# Minibinder mutations against a Desulfurella ribosome silencing factor

The target was the ribosome silencing factor from Desulfurella.

Target sequence: MNEILNILCEKKIENIKIIDMRRIQVLFDYFIIGTSNSLNQSLACIDELDKLNAINHVESDDKGDWILIDTGSTIVHLFSESKRKEIDLEYLWKDMPIETFKCK

Starting binder sequence: MSEEDKELEEVIEKLKKVKKELEEAGDFLGIMKIMFAEAVVKKVKKGGIKSKQDLSLLKLAVKILEDFKGKSKKILESVIDILKKIIKEKQ

Predicted complex (target, then binder):
């Protein structure tokens, strides 16, 4: 998980949140949610994760405004700012432990 | 218990059944999509549709469910019909 977070920070993904999903299922552990400012920024994250052999699946909407990256124990959600506000996963999962990750 | 509450409970039970099938198949992205839809429906059941955001989330859940194929499609068709009815009533 730290390697994933470091890549997101290096690629300037904003407002990174970690949601602990272990209370409600056992197939994966965490969501990581971040704001991407462009499709190119999201593709750069995918490329770096792929170099680590970390990716099982990638799924995206038609415009790349919501990209899901399955890394096994962690599902990474990259949103455009507008799509993030629309979907609002933090609101949906507000009863789960949520942590803000600050890039250093 | 209102008719809407009974319908939403039925939706939740059907979504749980689909999730179990996806777990047996090892379909991680499918499971995540069903969990999203289930969370939206549970929120609507508990608190009602109180904002434009709630309605938008419900519409998005329907769109996500419409893309499913295979055995789960039949179970999800009844879920989609119920949710579309509720969306129409709240517009």

All structures here were computed rather than measured, so read every effect on binding as a prediction.

## 1. p.Ala39Met

Ala39, in the binder's second helix, sat against the target's Leu92 and Trp93. Compared with the template (the best design so far, here the starting binder), this mutant lost on predicted affinity. It could not be placed reliably on the target; a snug spot suited to a methyl group may have had no room for methionine.

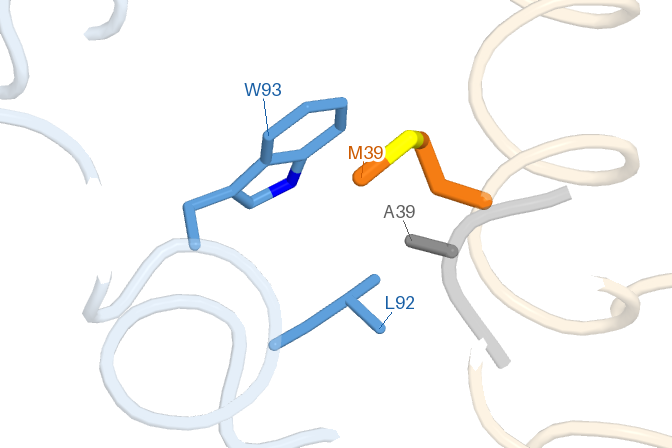
Binder mutation p.Ala39Met beside target Leu92 and Trp93, with the old side chain gray, the new one orange and target residues blue. Each close-up shows one of several predicted models, with close polar atoms joined by dashes; only those that persist from model to model count as bonds in the text.

## 2. p.Met35Phe

One turn earlier, binder Met35 touched the target's Phe28 and Trp93. Bearing p.Met35Phe, the binder was predicted to bind about as strongly as before. The ring kept both partners and added target Val26, while binder Gln53 lost a hydrogen bond to the backbone of target Lys85. Either hydrophobic side chain seemed acceptable, and methionine stayed.

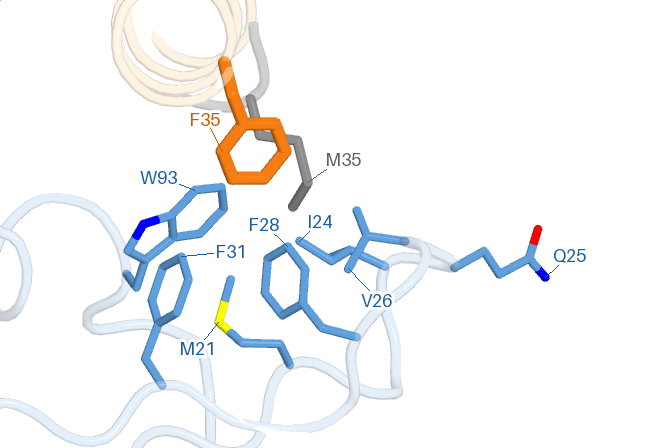
p.Met35Phe among target residues including Val26, Phe28 and Trp93.

## 3. p.Asp54Tyr

Asp54, in the binder's third helix, only grazed target Tyr91. With tyrosine there, modelled binding dropped sharply. No dependable binding arrangement emerged. So faint an original contact explained little, though the added bulk or lost charge may have mattered.

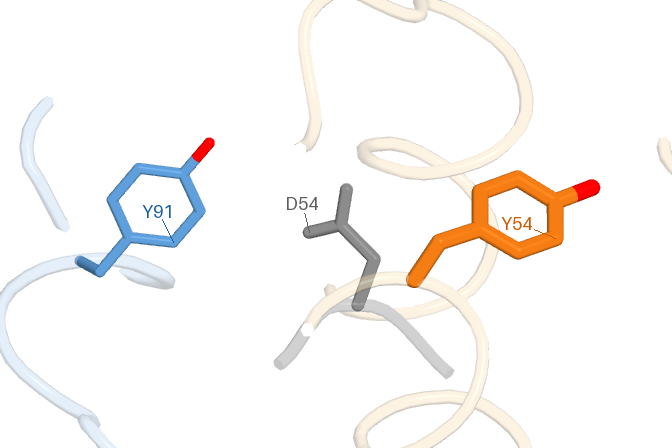
p.Asp54Tyr near target Tyr91, with the mutant laid onto the template's pose.

## 4. p.Lys43Tyr

Lys43, in the binder's second helix, lay against target Tyr91 and hydrogen-bonded to it. The predicted outcome for p.Lys43Tyr was a loss of affinity. Its position on the target was uncertain. Perhaps a rigid ring could not reproduce lysine's flexible stem and hydrogen-bonding tip.

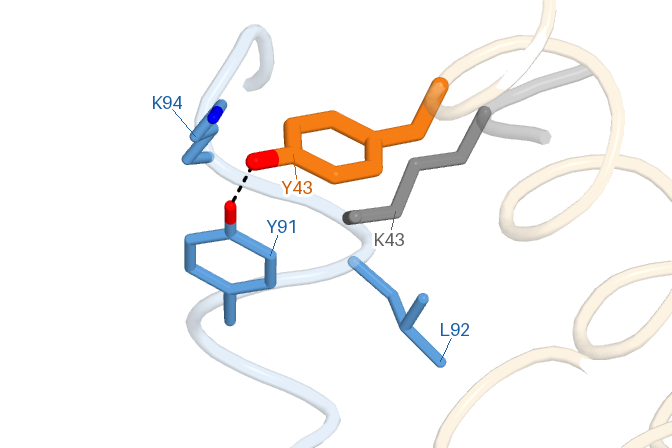
p.Lys43Tyr with target Tyr91, Leu92 and Lys94.

## 5. p.Phe28Leu

Binder Phe28, at the start of the second helix, rested on the target's Leu27 and Asp70. Predicted affinity for p.Phe28Leu went up, and it became the template.

Leucine contacted target Leu68, Asp70 and Ile75, and its backbone hydrogen-bonded to target Glu59. Binder Gln53 and Leu57 both came against target Tyr91. There were apparent costs: binder Lys33 lost its salt bridge to Glu59, binder Asp27 moved near that same acid, and binder Phe36 left target Trp66. The smaller side chain probably let the helix settle differently on the target's strands.

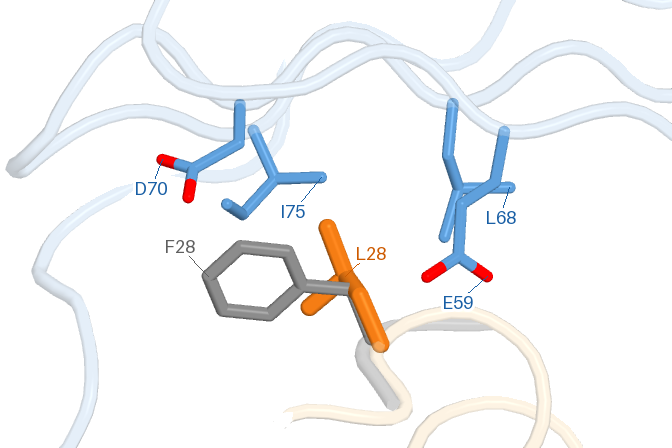
p.Phe28Leu with target Glu59, Leu68, Asp70 and Ile75, the old binder laid onto the new pose.

## 6. p.Leu29Met + p.Gln53Arg

Binder Leu29 touched target Glu59 and Leu68, with a backbone hydrogen bond to Glu59. In the third helix, binder Gln53 leaned on and hydrogen-bonded to target Tyr91. Against the template, the double mutant won on predicted affinity by a wide margin, and both mutations were carried forward.

Met29 kept leucine's contacts and also reached target Ser60 and Trp66. Arg53 formed a salt bridge with target Asp88, while binder Asp54 picked up a hydrogen bond to Tyr91. Longer hydrophobic reach and complementary charge were both plausible contributors, but neither mutation was tested alone.

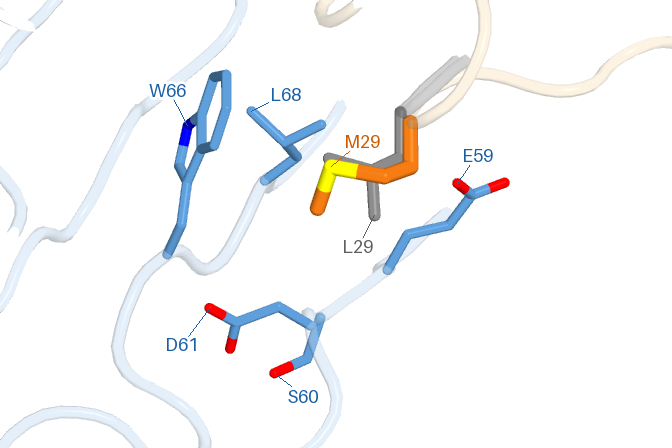
p.Leu29Met with target Glu59, Ser60, Asp61, Trp66 and Leu68.

## 7. p.Ile31Val

Ile31, in the binder's second helix, just brushed target Leu27. With p.Ile31Val, the binder was predicted to bind far less strongly. Valine had no lasting contact with the target. That small change hardly explained the size of the loss; the missing carbon may have supported the binder's own packing.

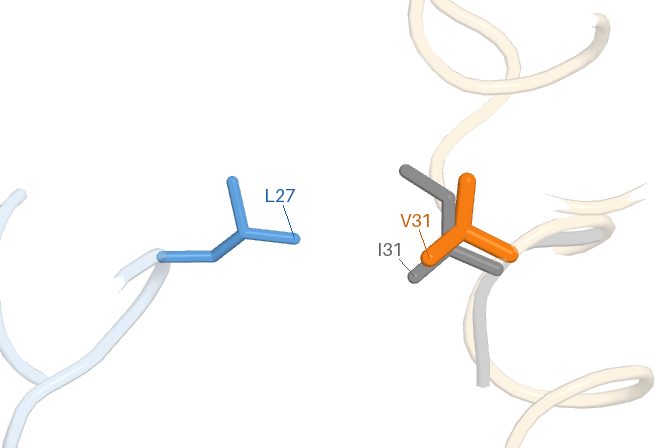
p.Ile31Val beside target Leu27.

## 8. p.Lys43Arg

Binder Lys43 still lay along target Tyr91 and hydrogen-bonded to it. When arginine was tried, binding fell in the model. Arg43 stayed against the ring but lost the hydrogen bond and brought its positive charge near target Lys94. Binder Asp54 also lost its bond to Tyr91. Taken with the tyrosine mutant, this suggested that bulkier tips fitted poorly here.

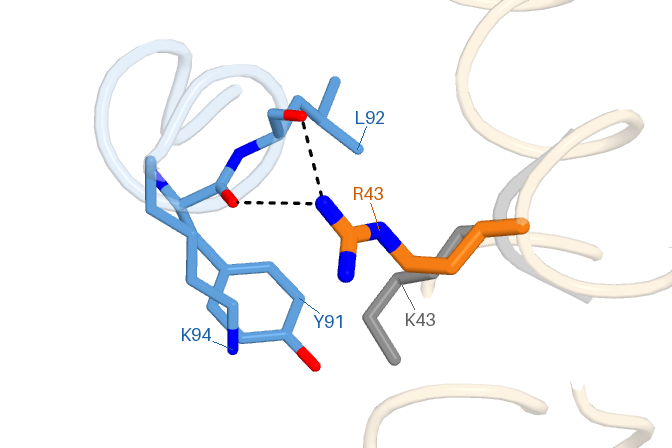
p.Lys43Arg with target Tyr91, Leu92 and Lys94.

## 9. p.Ile64Phe

Ile64, in the binder's third helix, made only glancing contact with target Ile87. The prediction for p.Ile64Phe was a gain of affinity, making it the new template. Phenylalanine nestled against both Trp66 and Ile87 of the target, probably filling hydrophobic space that isoleucine had left open.

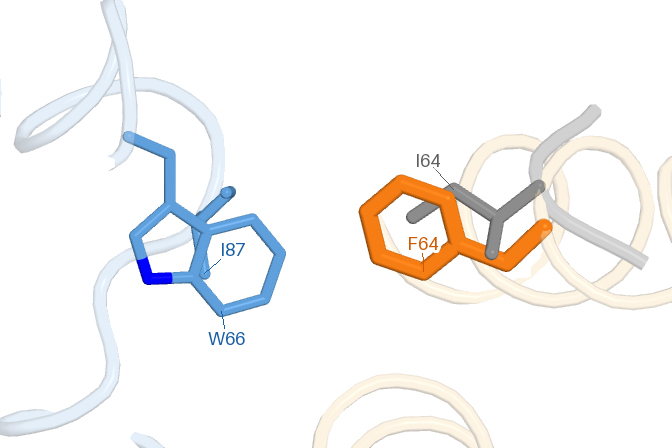
p.Ile64Phe with target Trp66 and Ile87.

## 10. p.Ser78Glu

Ser78, in the binder's fourth helix, had no persistent contact with the target. Predicted affinity for p.Ser78Glu went down. Glutamate also stayed clear of the target, and the only new contact was between binder Met35 and target Val26. The contacts did not explain the loss.

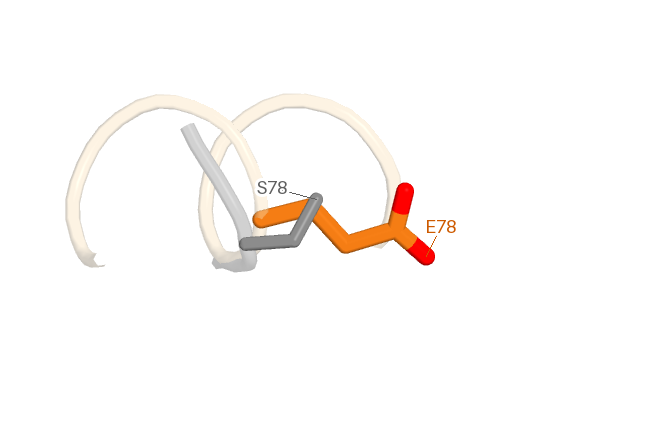
p.Ser78Glu, with no target residue close enough to draw.

## 11. p.Leu57Tyr + p.Leu60Phe

In the binder's third helix, Leu57 touched target Tyr91, and Leu60 touched target Glu86 and Ile87. This pair lost heavily to the template on predicted affinity.

Tyr57 hydrogen-bonded to the backbone of target Ile87 and Asp88 and contacted Ile87 and Leu92, while Phe60 met target Trp66 and Ile87. However, binder Leu28 lost its packing and backbone hydrogen bond with target Glu59. The added rings may have disturbed the seating of the neighboring helix, though neither could be blamed individually.

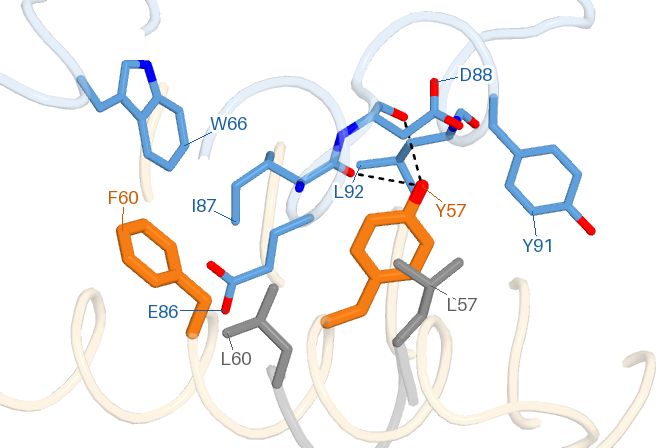
p.Leu57Tyr + p.Leu60Phe with target Trp66, Glu86, Ile87, Asp88, Tyr91 and Leu92.

## 12. p.Ser56Lys

Binder Ser56, also in the third helix, did not consistently touch the target. Carrying p.Ser56Lys, the binder had essentially unchanged predicted strength. Lysine likewise stayed off the interface, which probably explained the tolerance, although binder Phe36 gained contact with target Leu89. The template kept serine.

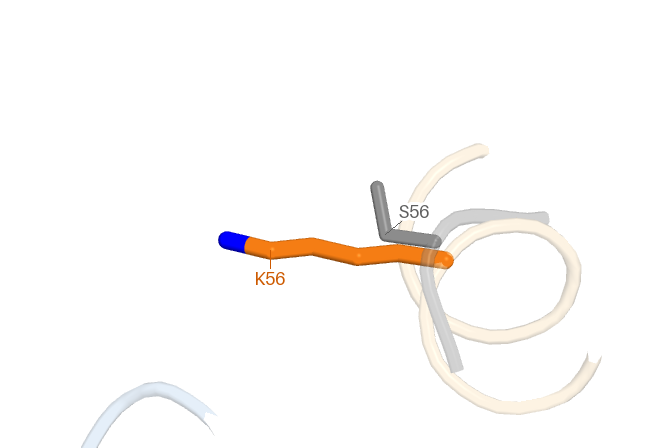
p.Ser56Lys, with no target residue within drawing range.

## 13. p.Asp54Glu

In this template, binder Asp54 hydrogen-bonded to target Tyr91. With glutamate, modelled binding held steady. The longer acid kept that bond, though binder Lys43 lost its own bond to Tyr91 and approached target Lys94. Given the earlier tyrosine result, the position seemed to prefer an acid to a large ring. Aspartate was retained.

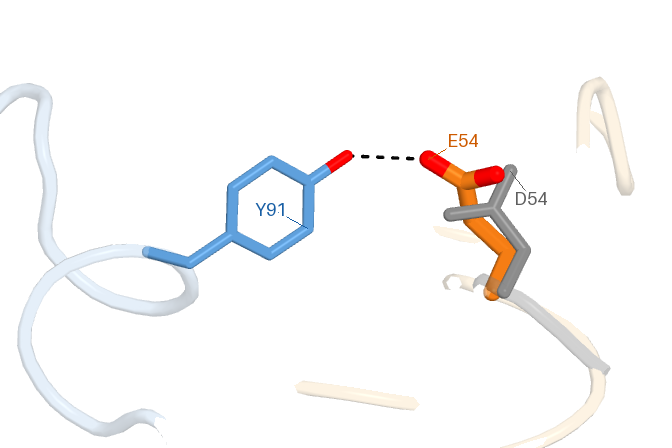
p.Asp54Glu beside target Tyr91.

## 14. p.Ile31Leu

Binder Ile31 now lightly touched target Phe28. The predicted outcome for p.Ile31Leu was no real change in affinity, so isoleucine remained. Leucine made fuller contact with the same ring. Since leucine was tolerated and valine was not, hydrophobic volume appeared to matter more here than branching.

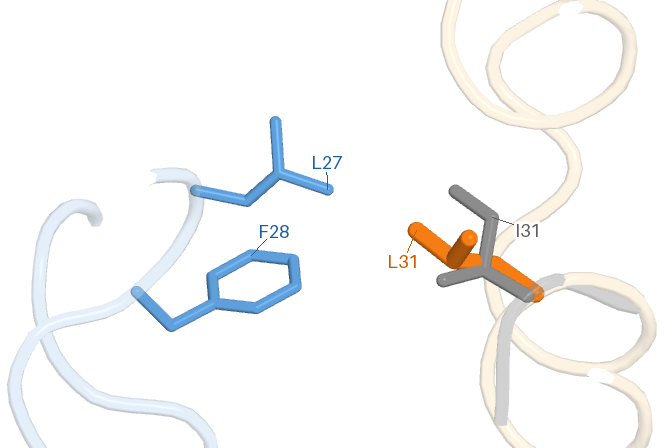
p.Ile31Leu with target Leu27 and Phe28.

## 15. p.Leu28Phe

Binder Leu28 contacted the target's Phe28, Glu59 and Leu68, and its backbone hydrogen-bonded to Glu59. Predicted affinity went down steeply when phenylalanine was restored. The ring touched target Glu59, Leu68, Asp70 and Ile75, but lost both the hydrogen bond and the contact with target Phe28. Its bulk probably kept the backbone from approaching Glu59 properly, consistent with mutant 5.

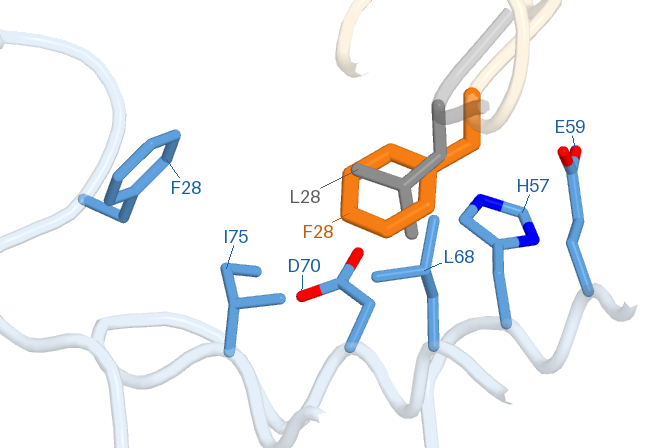
p.Leu28Phe with target Phe28, His57, Glu59, Leu68, Asp70 and Ile75.

## 16. p.Asp27Ser

Asp27, in the loop before the binder's second helix, sat close to the like charge of target Glu59. The p.Asp27Ser mutant tied with the template on predicted affinity and was not kept. Serine removed the charge pairing and only skimmed Glu59, while binder Met35 lost target Trp93. Either the repulsion was mild or its relief was offset.

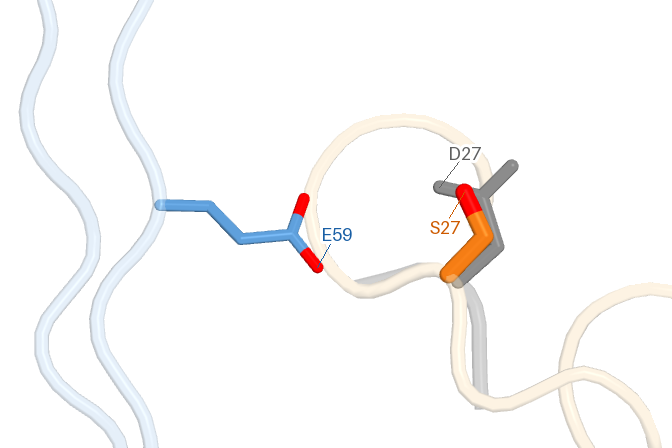
p.Asp27Ser near target Glu59.

## 17. p.Leu28Ile

Binder Leu28 again began against target Phe28, Glu59 and Leu68, with its backbone bonded to Glu59. With isoleucine instead, the binder was expected to bind much less strongly.

The binder shifted, putting Ile28 against target Leu27, Phe28, Gly72 and Ile75. Binder residues 28 and 29 both lost their backbone hydrogen bonds to Glu59, and a restored salt bridge from binder Lys33 to Glu59 did not compensate. Isoleucine matches leucine in size but branches nearer the backbone, so shape evidently mattered too.

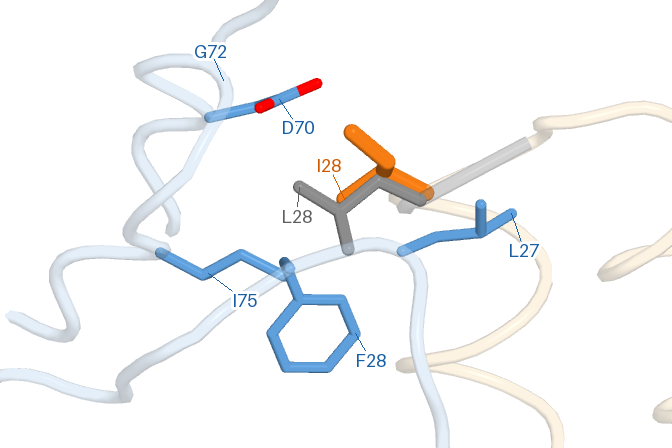
p.Leu28Ile with target Leu27, Phe28, Asp70, Gly72 and Ile75, the old binder laid onto the new pose.

## 18. p.Met32Ile + p.Ser56Lys

Met32, in the binder's second helix, lay among target Phe28, Phe31, Trp66, Leu68 and His77, while binder Ser56 was off the interface. With both mutations, binding stayed about level in the model, and neither was adopted.

Ile32 kept all of methionine's partners, and Lys56 found none. Because p.Ser56Lys had been neutral alone, isoleucine was probably a fair substitute in this largely aromatic pocket.

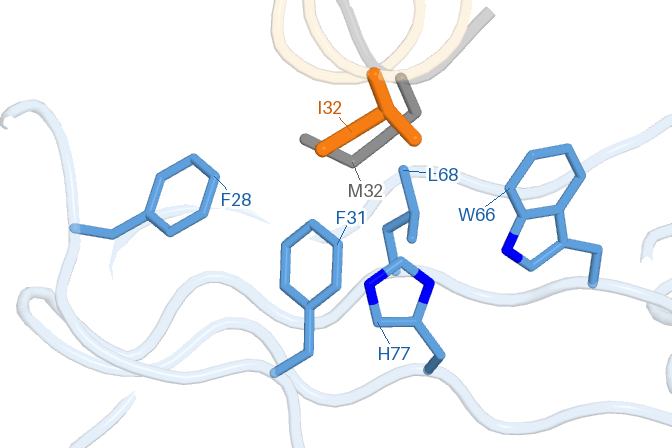
p.Met32Ile among target Phe28, Phe31, Trp66, Leu68 and His77.

## 19. p.Met32Phe

Binder Met32 occupied that same pocket over the target's strands. For p.Met32Phe, the prediction was a loss of affinity. The ring exchanged target Phe28 for Trp93 and kept the other partners, but binder Leu28 lost its backbone bond to target Glu59, and binder Glu23 left target Leu27. The pocket seemed to accept aliphatic side chains, whereas a ring displaced neighboring contacts.

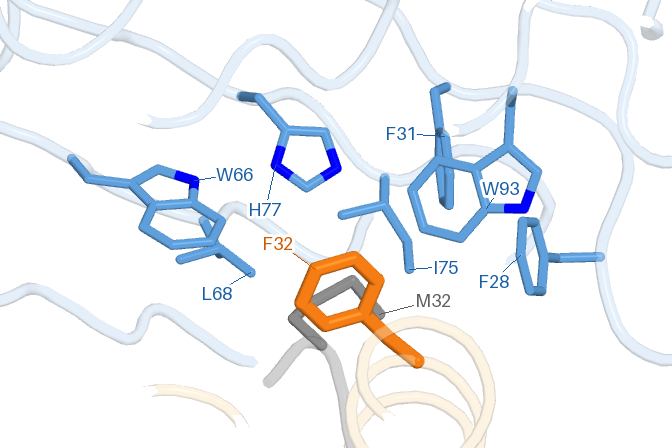
p.Met32Phe among target Phe28, Phe31, Trp66, Leu68, Ile75, His77 and Trp93.

## What this target wanted from a binder

The best design was mutant 9, carrying p.Phe28Leu + p.Leu29Met + p.Gln53Arg + p.Ile64Phe. Its predicted binding was far better than the starting binder's, and its interface was modelled with confidence.

Final binder sequence: MSEEDKELEEVIEKLKKVKKELEEAGDLMGIMKIMFAEAVVKKVKKGGIKSKRDLSLLKLAVKFLEDFKGKSKKILESVIDILKKIIKEKQ

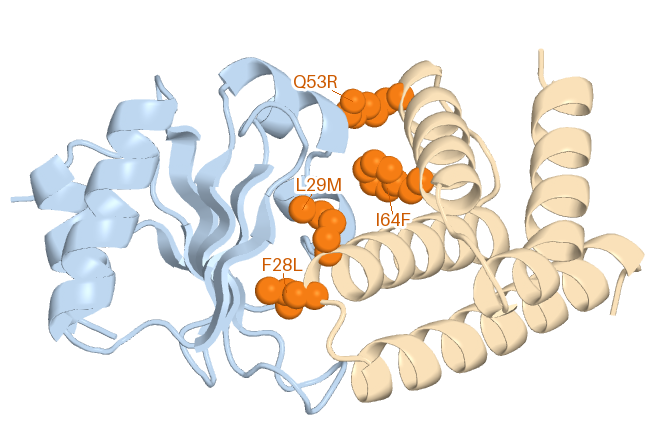
The final complex, with the target pale blue, the binder pale orange and side chains differing from the start as orange spheres.

The predictions favored a binder whose second helix fitted closely over the target's strands, with backbone hydrogen bonds from binder positions 28 and 29 to target Glu59. Position 28 needed leucine rather than phenylalanine or isoleucine. Methionine at 29 reached target Trp66, position 32 took methionine or probably isoleucine, and 31 needed the volume of isoleucine or leucine. Every mutant that lost the backbone bond at 28 had weaker predicted binding.

Around target Trp66, Ile87, Leu92 and Trp93, the models favored hydrophobic side chains sized to the space: phenylalanine at binder position 64, methionine or phenylalanine at 35, and small alanine at 39. Binder Phe36 and Val40 also covered this patch but were never varied. At the polar edge, the favored arrangement had binder Lys43 and an acid at 54 facing target Tyr91, with binder Arg53 paired to target Asp88, although the arginine's benefit was never separated from that of Met29.

The predictions argued against extra bulk at binder positions 32, 39, 43 and 54, against aromatic rings at 57 and 60 together, and against glutamate at 78, despite its distance from the target. New contacts offered little when they came at the expense of the fit around target Glu59.